An exposed β-strand edge poses a mixed chemical problem: its backbone needs hydrogen-bond partners, while the polar, charged and hydrophobic side chains around it each need suitable neighbours. The target, a phage ABA sandwich domain-containing protein from Janthinobacterium, presented such an edge beside a helix. All structures and binding outcomes described here came from computation, not experiment.

Target sequence: MKNHENKIAANKRLAELLGWTNIAEVGGALVGTPPAGAAESRGQALVPDWMSDWAAAGLLVVEHRVDLEWSHDGQDVVAIINRSDMYGKFPVLLGDFSTPDEAARAAVVRAVTELVGCS

Starting 68-residue minibinder: MEKLEKIMEKFDKDKDFLKYIIRKYESKSNAGLLIKLFEDYIKVIIIFEGKKYIYYVDENGKIRLEIQ

Backbone model:
Amino acid sequence: MKNHENKIAANKRLAELLGWTNIAEVGGALVGTPPAGAAESRGQALVPDWMSDWAAAGLLVVEHRVDLEWSHDGQDVVAIINRSDMYGKFPVLLGDFSTPDEAARAAVVRAVTELVGCS
Amino acid sequence: MEKLEKIMEKFDKDKDFLKYIIRKYESKSNAGLLIKLFEDYIKVIIIFEGKKYIYYVDENGKIRLEIQ
């Protein structure tokens, strides 16, 4: 229950930063109006579930060139942004998540959220 | 990271402050760190204990802090 709420909040914040509007939770998913340039005139669509879905998170990784690094002590996974004009480091404790996949996706979402919000 | 340190040498007066902030938070497992270089200033964002600390450091070494 609380873990689900944390995922929804993280996805919603990223969606807002990416230009989604009118975001609402429907049946455990987020629905909203896609940002300008989404070609369809359907009005609403599902917000990608970056926190739960590697297909969605993987697109963030590729688009923003996010590196994932596992700490030497095995306790956290770290999303890293390393560009000529930007450096970011966003650790996530593996123990806070049910699976390493969830932790890694959370690290990616956290990094991209701050990257996009920093502009 | 060597590239950012080299660029930060431009901001000679503020170099020790930035180095301290980066060193303090880079190793923490409960802190996010983002450094972005702009033409006229450096923006350092630290996410720690539910707060976002935003440092703006200009070319003259003047530092401004905004907390969100």
């Amino acid at each position: 229950m609380k873990n689900h709420e944390n995922k929804i909040a993280a996805n919603k914040r990223l969606a807002e930063l990416l230009g989604w509007t009118n975001i609402a939770e429907v049946g455990g998913a987020l629905v909203g109006t896609p940002p300008a340039g989404a070609a369809e005139s359907r009005g609403q669509a599902l917000v990608p579930d970056w926190m739960s879905d590697w297909a969605a998170a993987g697109l963030l990784v590729v688009e923003h060139r996010v590196d994932l690094e596992w700490s030497h002590d095995g306790q956290d996974v770290v999303a890293i942004i390393n560009r000529s004009d930007m450096y970011g480091k966003f650790p996530v404790l593996l123990g806070d998540f049910s699976t390493p996949d969830e932790a890694a996706r959370a690290a990616v979402v956290r990094a991209v959220t701050e990257l996009v919000g920093c502009s | 990271m060597e590239k950012l340190e080299k660029i930060m040498e431009k901001f000679d007066k503020d170099k020790d402050f930035l180095k301290y902030i980066i060193r303090k938070y880079e190793s923490k497992s409960n802190a996010g760190l983002l450094i972005k270089l702009f033409e006229d200033y450096i923006k350092v964002i630290i996410i720690f204990e539910g707060k976002k600390y935003i440092y703006y450091v200009d070319e003259n070494g003047k530092i401004r802090l905004e907390i969100q």

In the starting model, L33, I35 and L37 in the binder's first strand paired with the backbone of target K89, Y87 and D85, respectively. Binder L34 lay among target M86, F90, E114 and C118. A script chose the changes, applying each set to the best design so far.

The first design combined M1S, at the binder's N-terminus, with L33I. M1 had touched target Y87, and L33 had paired with target K89. Predicted affinity was essentially unchanged, and the starting design was retained. S1 found no steady partner and binder E26 lost its hydrogen bond to Y87, while I33 kept the pairing and added packing against K89.

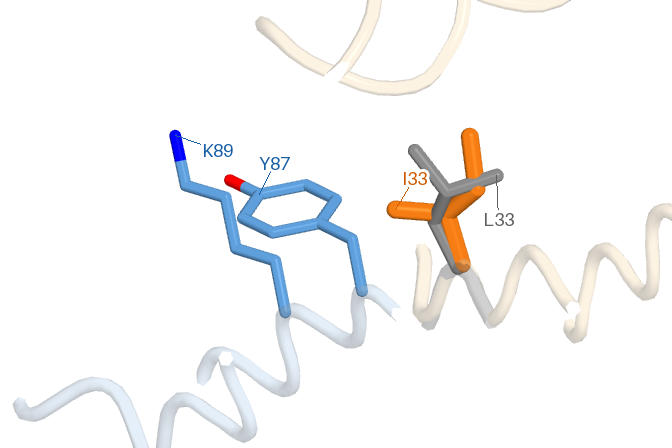
L33I beside target Y87 and K89; close-ups show the old side chain in gray, the new in orange and target residues in blue. Dashes in these pictures mark polar contacts in a single prediction; the description keeps to bonds found in a majority of the models.

The second design introduced K3N in the first helix and I35V in the first strand. K3 had only grazed target S84, while I35 had paired with target Y87. Predicted affinity rose, and both changes were carried forward. N3 hydrogen-bonded to target N82 and the R83 backbone and touched S84, binder I7 reached target D85, and V35 preserved the pairing. A short amide plausibly suited this polar turn, although its effect was not isolated.

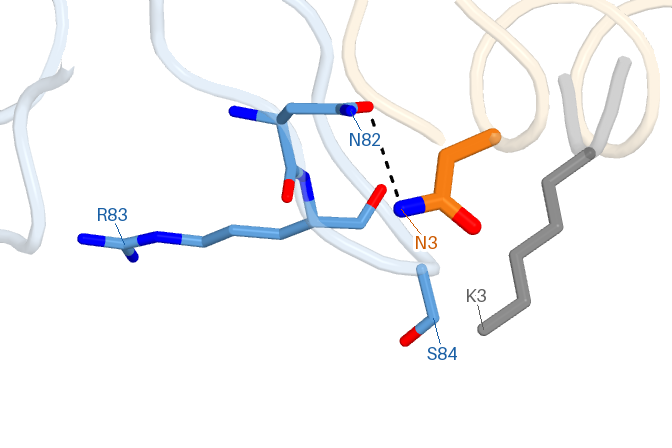
K3N with target N82, R83 and S84.

Next came L4A, at a first-helix leucine resting on target Y87, and L33R, opposite target K89. The pair was predicted to destabilize the complex greatly and was discarded. R33 kept the backbone pairing, but A4 and binder M1 both lost Y87, and N3 drew away from target S84. Uncovering the aromatic ring and placing a positive charge beside lysine were both plausible costs.

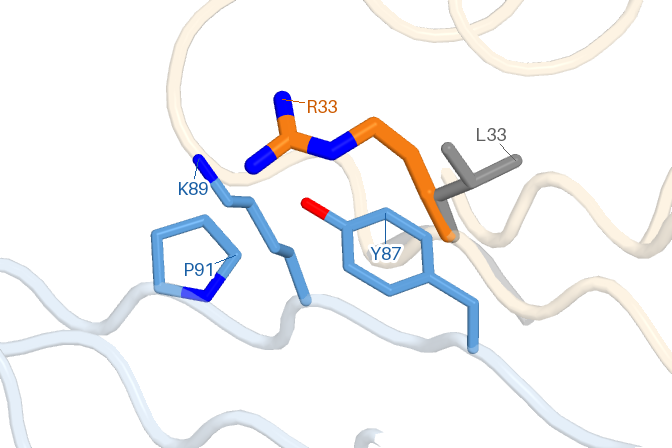
L33R with target Y87, K89 and P91.

M1E and N3Y replaced the methionine touching target Y87 and the asparagine bonded to target N82 and R83. By the model, this design was less likely to bind, and it was set aside. E1 had no stable contact, Y3 lay against N82 and Y87 without hydrogen bonds, and binder I7 lost target S84 through M86. The larger ring may have held the helix away from the turn.

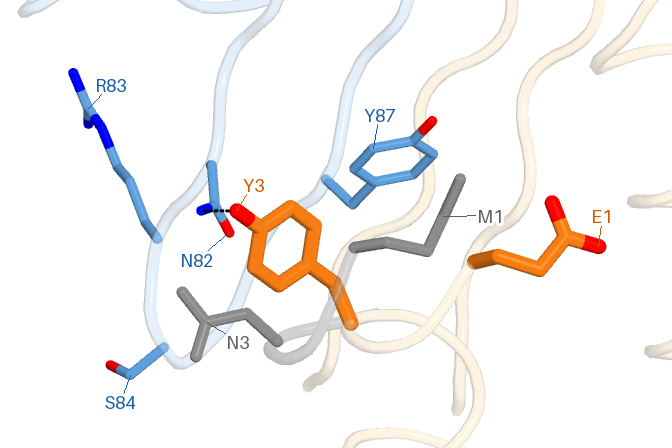
N3Y and M1E with target N82, R83, S84 and Y87.

M1S was then paired with S29E, in the loop before the first strand. M1 had rested on target Y87, and S29 had scarcely reached target D76 and P91. The changes were predicted to stabilize the complex, and both were kept. S1 hydrogen-bonded to target N82 while touching Y87, E29 met target L93, and the backbone of binder N30 bonded to target R110. Since M1S had brought no gain alongside L33I, the benefit may have come from E29 or from serine's new surroundings, which now included N3.

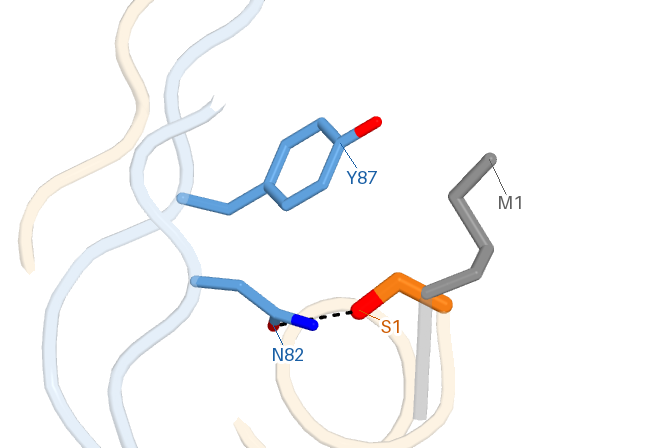
M1S with target N82 and Y87.

In the sixth design, N3R replaced the amide bonded to target N82, and E29H the glutamate against target L93. Predicted affinity fell sharply, so neither was adopted. H29 retained L93 and bonded to target D76, but R3 touched target N82 and S84 without hydrogen bonding, and binder N30 lost target R110. As with tyrosine, a large residue at position 3 seemed a poor substitute for asparagine.

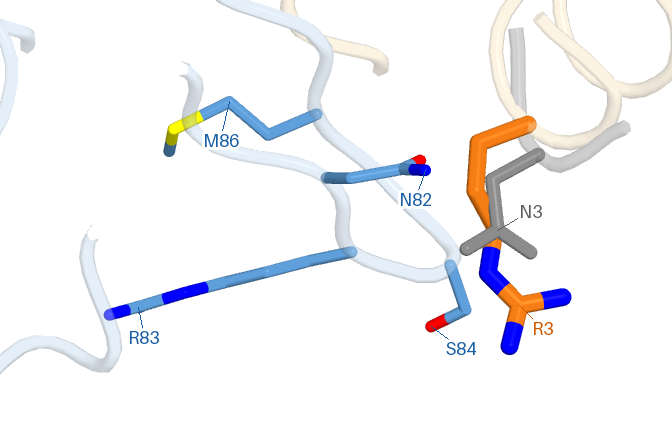
N3R with target N82, R83, S84 and M86.

L33I returned together with F48Y in the second strand. L33 had touched target Y87 and paired with target K89, whereas F48 had no lasting target contact. The model made binding more likely, and this became the best design so far. I33 kept only the pairing, and Y48 remained off the interface, so the contacts did not explain the gain. Isoleucine's preference for strands, or an effect of tyrosine on the binder's fold, may have contributed.

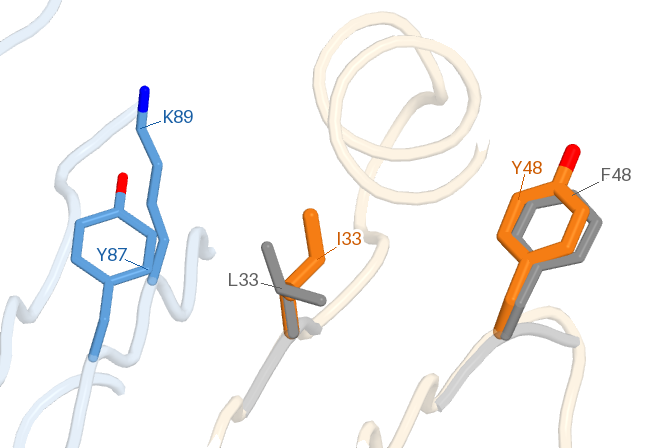
L33I and F48Y with target Y87 and K89.

K10R altered a first-helix residue with no regular target partner, and I47V a second-strand residue that touched target E114 and bonded through its backbone to target R110. Predicted affinity held level, and the changes were not kept. V47 preserved these interactions and R10 made none, suggesting that position 47 could spare a methyl group.

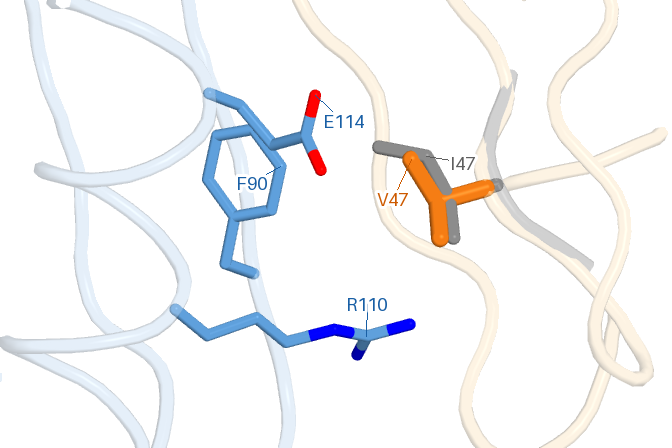
I47V with target F90, R110 and E114.

The ninth design carried L4V, at the leucine against target Y87, and I45Y, at a second-strand residue against target C118. It was much less likely to bind, by the model, and was dropped. Y45 still touched C118, but V4 lost Y87, and binder N3 and I7 both lost target S84. As with alanine, a shorter residue at position 4 may have unseated the helix, though the bulk of Y45 could also have mattered.

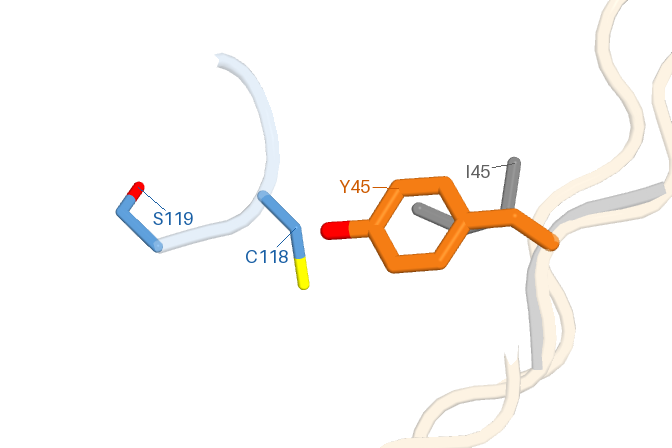
I45Y with target C118 and S119.

E9D changed a first-helix residue outside the interface, while I47L changed the residue engaging target R110 and E114. The predicted stability of the complex hardly moved, leaving the best design so far in place. D9 stayed out of contact. L47 gave up the backbone hydrogen bond but nestled among target F90, R110 and E114, possibly an even exchange.

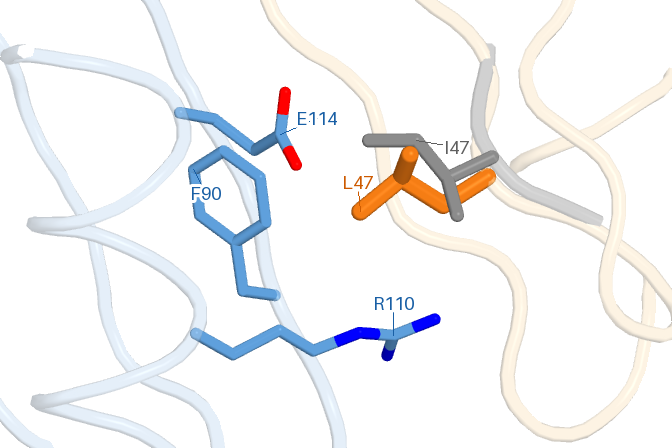
I47L with target F90, R110 and E114.

V35I and L37H both lay in the pairing strand, where V35 had bonded to and rested against target Y87, and L37 had done likewise with target D85. A large fall in predicted affinity followed, and both were rejected. The backbone bonds survived, but the accompanying packing disappeared at each position. Strand pairing alone therefore appeared insufficient, although the responsible change could not be identified.

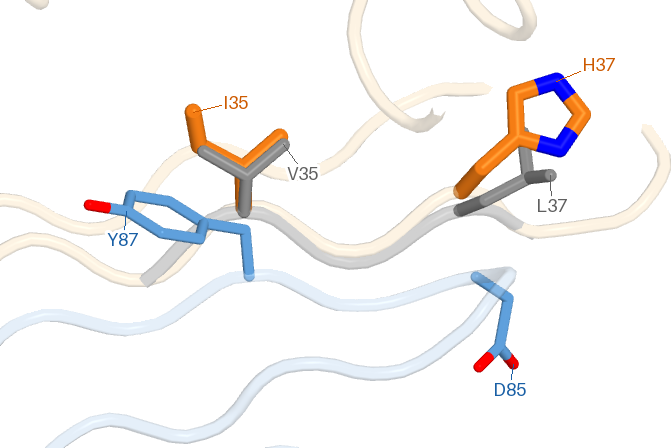
V35I and L37H with target D85 and Y87.

The twelfth design made S1H, at the serine contacting target N82 and Y87, and I7W, at a first-helix residue covering target S84, D85 and M86. Strong destabilization was predicted, and the design was abandoned. W7 extended its contacts to Y87, but H1 bonded to target E69 instead, and binder N3 lost its hydrogen bonds to N82. The added bulk probably displaced the start of the helix.

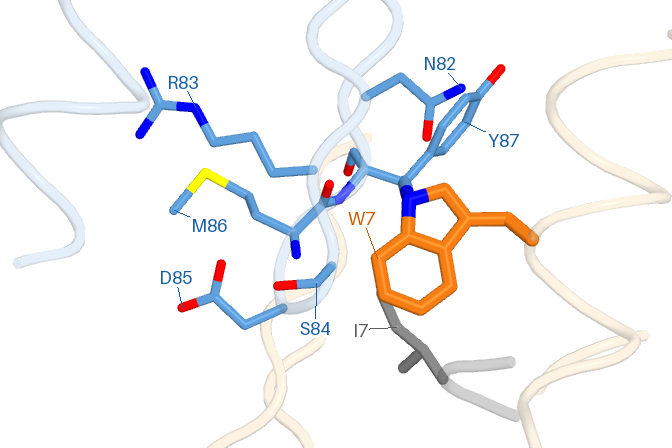
I7W, with the old binder laid onto the new pose, beside target N82 through Y87.

N30F replaced a loop residue whose backbone bonded to target R110, and I45L the isoleucine against target C118. Predicted affinity dropped steeply, and neither change was retained. F30 lost R110 and took over target L93 from binder E29, while L45 shifted from C118 to target E114. Either a rearranged loop or poorer packing on the target helix could have accounted for the loss.

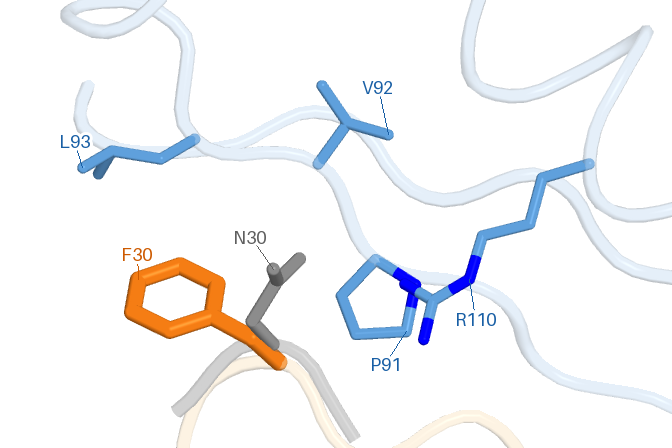
N30F with target P91, V92, L93 and R110.

N30F was also combined with E26L in the second helix, altering residues that had hydrogen-bonded to target R110 and Y87, respectively. The model rated binding far less likely, and the pair was discarded. L26 touched Y87 without bonding to it and made a backbone bond to target K89. F30 lay against target D76 and L93, again displacing binder E29. That recurrence cast suspicion on phenylalanine, though it was never tested alone.

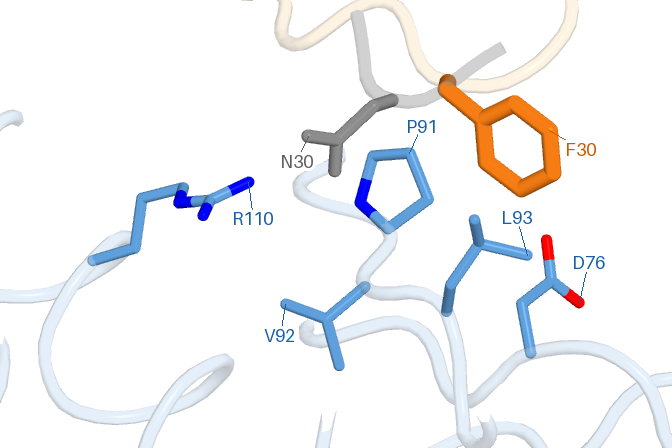
N30F with target D76, P91, V92, L93 and R110.

E26R and E29D changed the glutamates that had bonded to target Y87 and touched target L93. They were predicted to destabilize the complex and were not carried forward. R26 still bonded to Y87, but D29 lost L93 and sat near target D76, while binder N30 and I47 lost their bonds to target R110. Repulsion between the aspartates may have disturbed the loop.

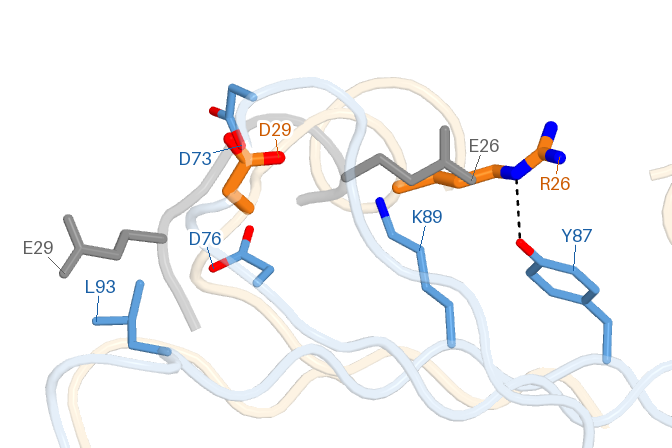
E26R and E29D with target D73, D76, Y87, K89 and L93.

The sixteenth design placed K36R and L37R in the first strand, where K36 had lain across target M86 and C118 and L37 had paired with target D85. No appreciable change in affinity was predicted, and the best design so far stood. Both arginines reproduced the earlier contacts, presumably through their aliphatic stems, and R37 formed no salt bridge with D85.

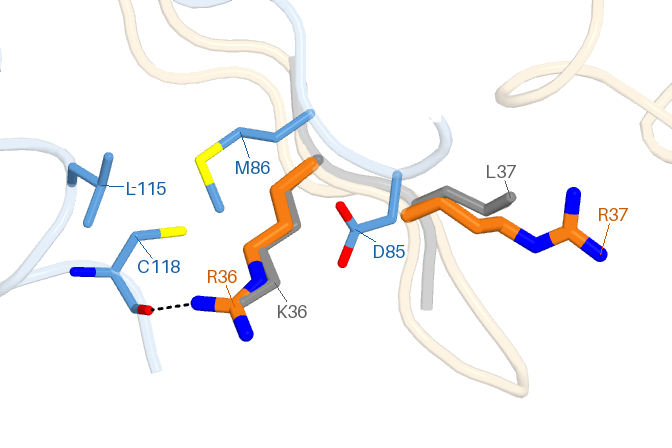
K36R and L37R with target D85, M86, L115 and C118.

L4I and E26M both altered neighbours of target Y87, which L4 had touched and E26 had hydrogen-bonded. Predicted affinity fell markedly, and the design was set aside. I4 and M26 each contacted the ring, but its hydrogen bond was gone, binder N3 lost the backbone of target N82, and binder E29 approached target D76. Hydrophobic contact alone seemed inadequate here, with shape or polarity likely also counting.

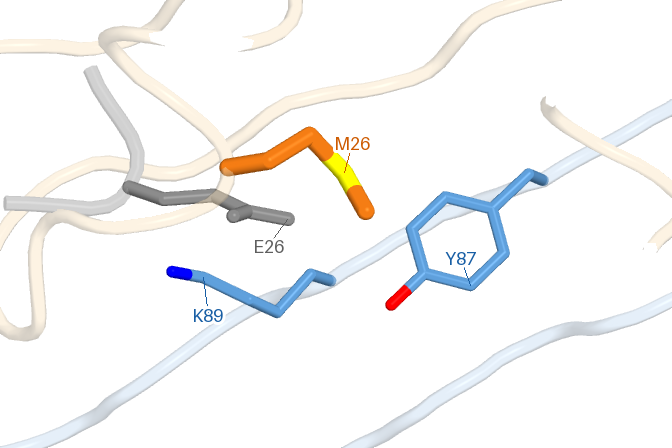
E26M with target Y87 and K89.

L37A and I47V shortened the side chains that had met target D85 and E114. By the model, binding was about as likely as before, and neither was adopted. Both smaller residues kept their backbone hydrogen bonds and packing, which suggested that these positions depended little on side-chain length.

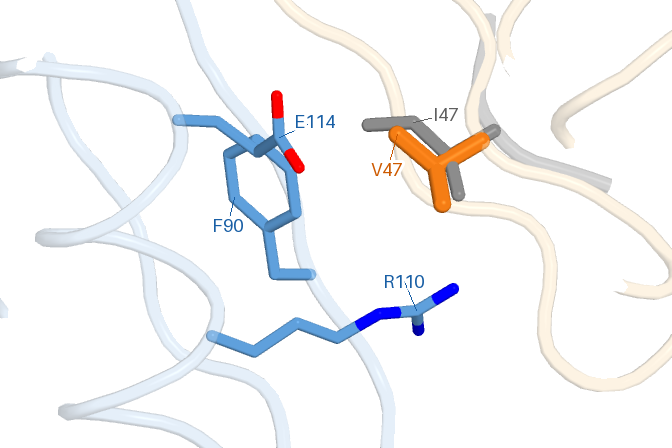
I47V with target F90, R110 and E114.

I47E was paired with K52D in the third strand. I47 had engaged target R110 and E114, and K52 had formed a salt bridge with E114 while lying near target R13. Predicted affinity fell, and the changes were rejected. E47 gained a salt bridge with R110, but the bridge to E114 vanished and both new carboxylates sat close to that glutamate. The repulsion and lost bridge probably outweighed the gain.

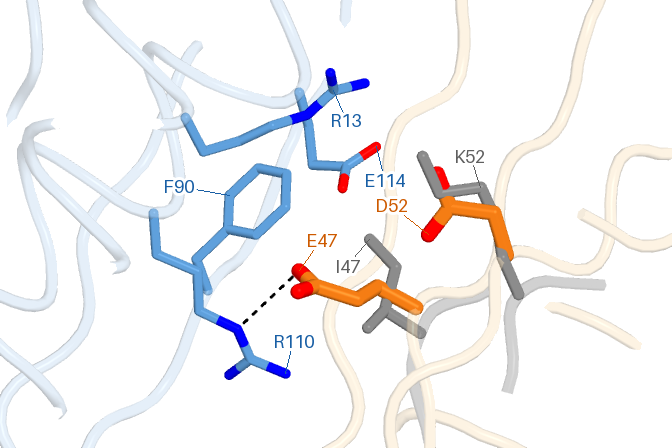
I47E and K52D with target R13, F90, R110 and E114.

The best design overall was the seventh, carrying M1S, K3N, S29E, L33I, I35V and F48Y. By the model, it was far more likely to bind than the starting design, and its interface was predicted with confidence.

Final sequence: SENLEKIMEKFDKDKDFLKYIIRKYESKENAGILVKLFEDYIKVIIIYEGKKYIYYVDENGKIRLEIQ

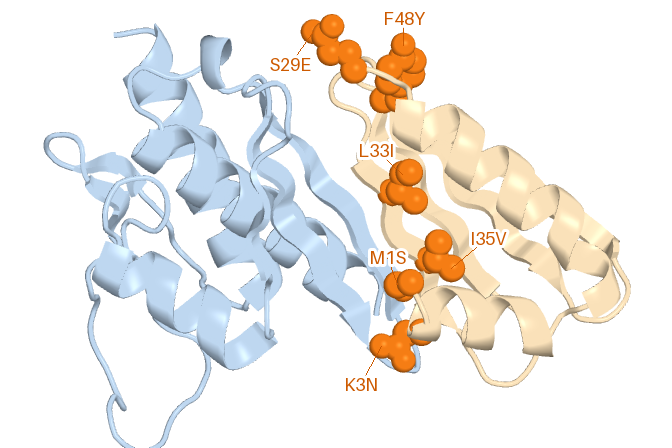
The final complex, with the target in pale blue, the binder in pale orange and side chains differing from the start as orange spheres.

Taken together, the predictions favored a binder strand pairing through positions 33, 35 and 37 with target K89, Y87 and D85. The best design used isoleucine at 33 and valine at 35, while 37 accepted leucine, alanine or arginine. Alongside, binder L34, I45 and a long side chain at 36 covered the patch formed by target M86, F90 and C118. At the polar turn, the favored arrangement had small hydrogen-bonding residues, S1 and N3, facing target N82, supported by binder I7 against the turn and L4 against target Y87. Elsewhere it had binder E26 bonded to Y87, E29 against target L93, N30 beside target R110, an aliphatic residue at 47, and K52 opposite target E114.

The predictions disfavored designs with bulky replacements at binder positions 3, 7 or 30, substitutes for L4, E26 or I45, arginine at 33, histidine at 37, aspartate at 29, or acids facing target E114. Because changes were made in pairs, these single-position preferences remained inferences.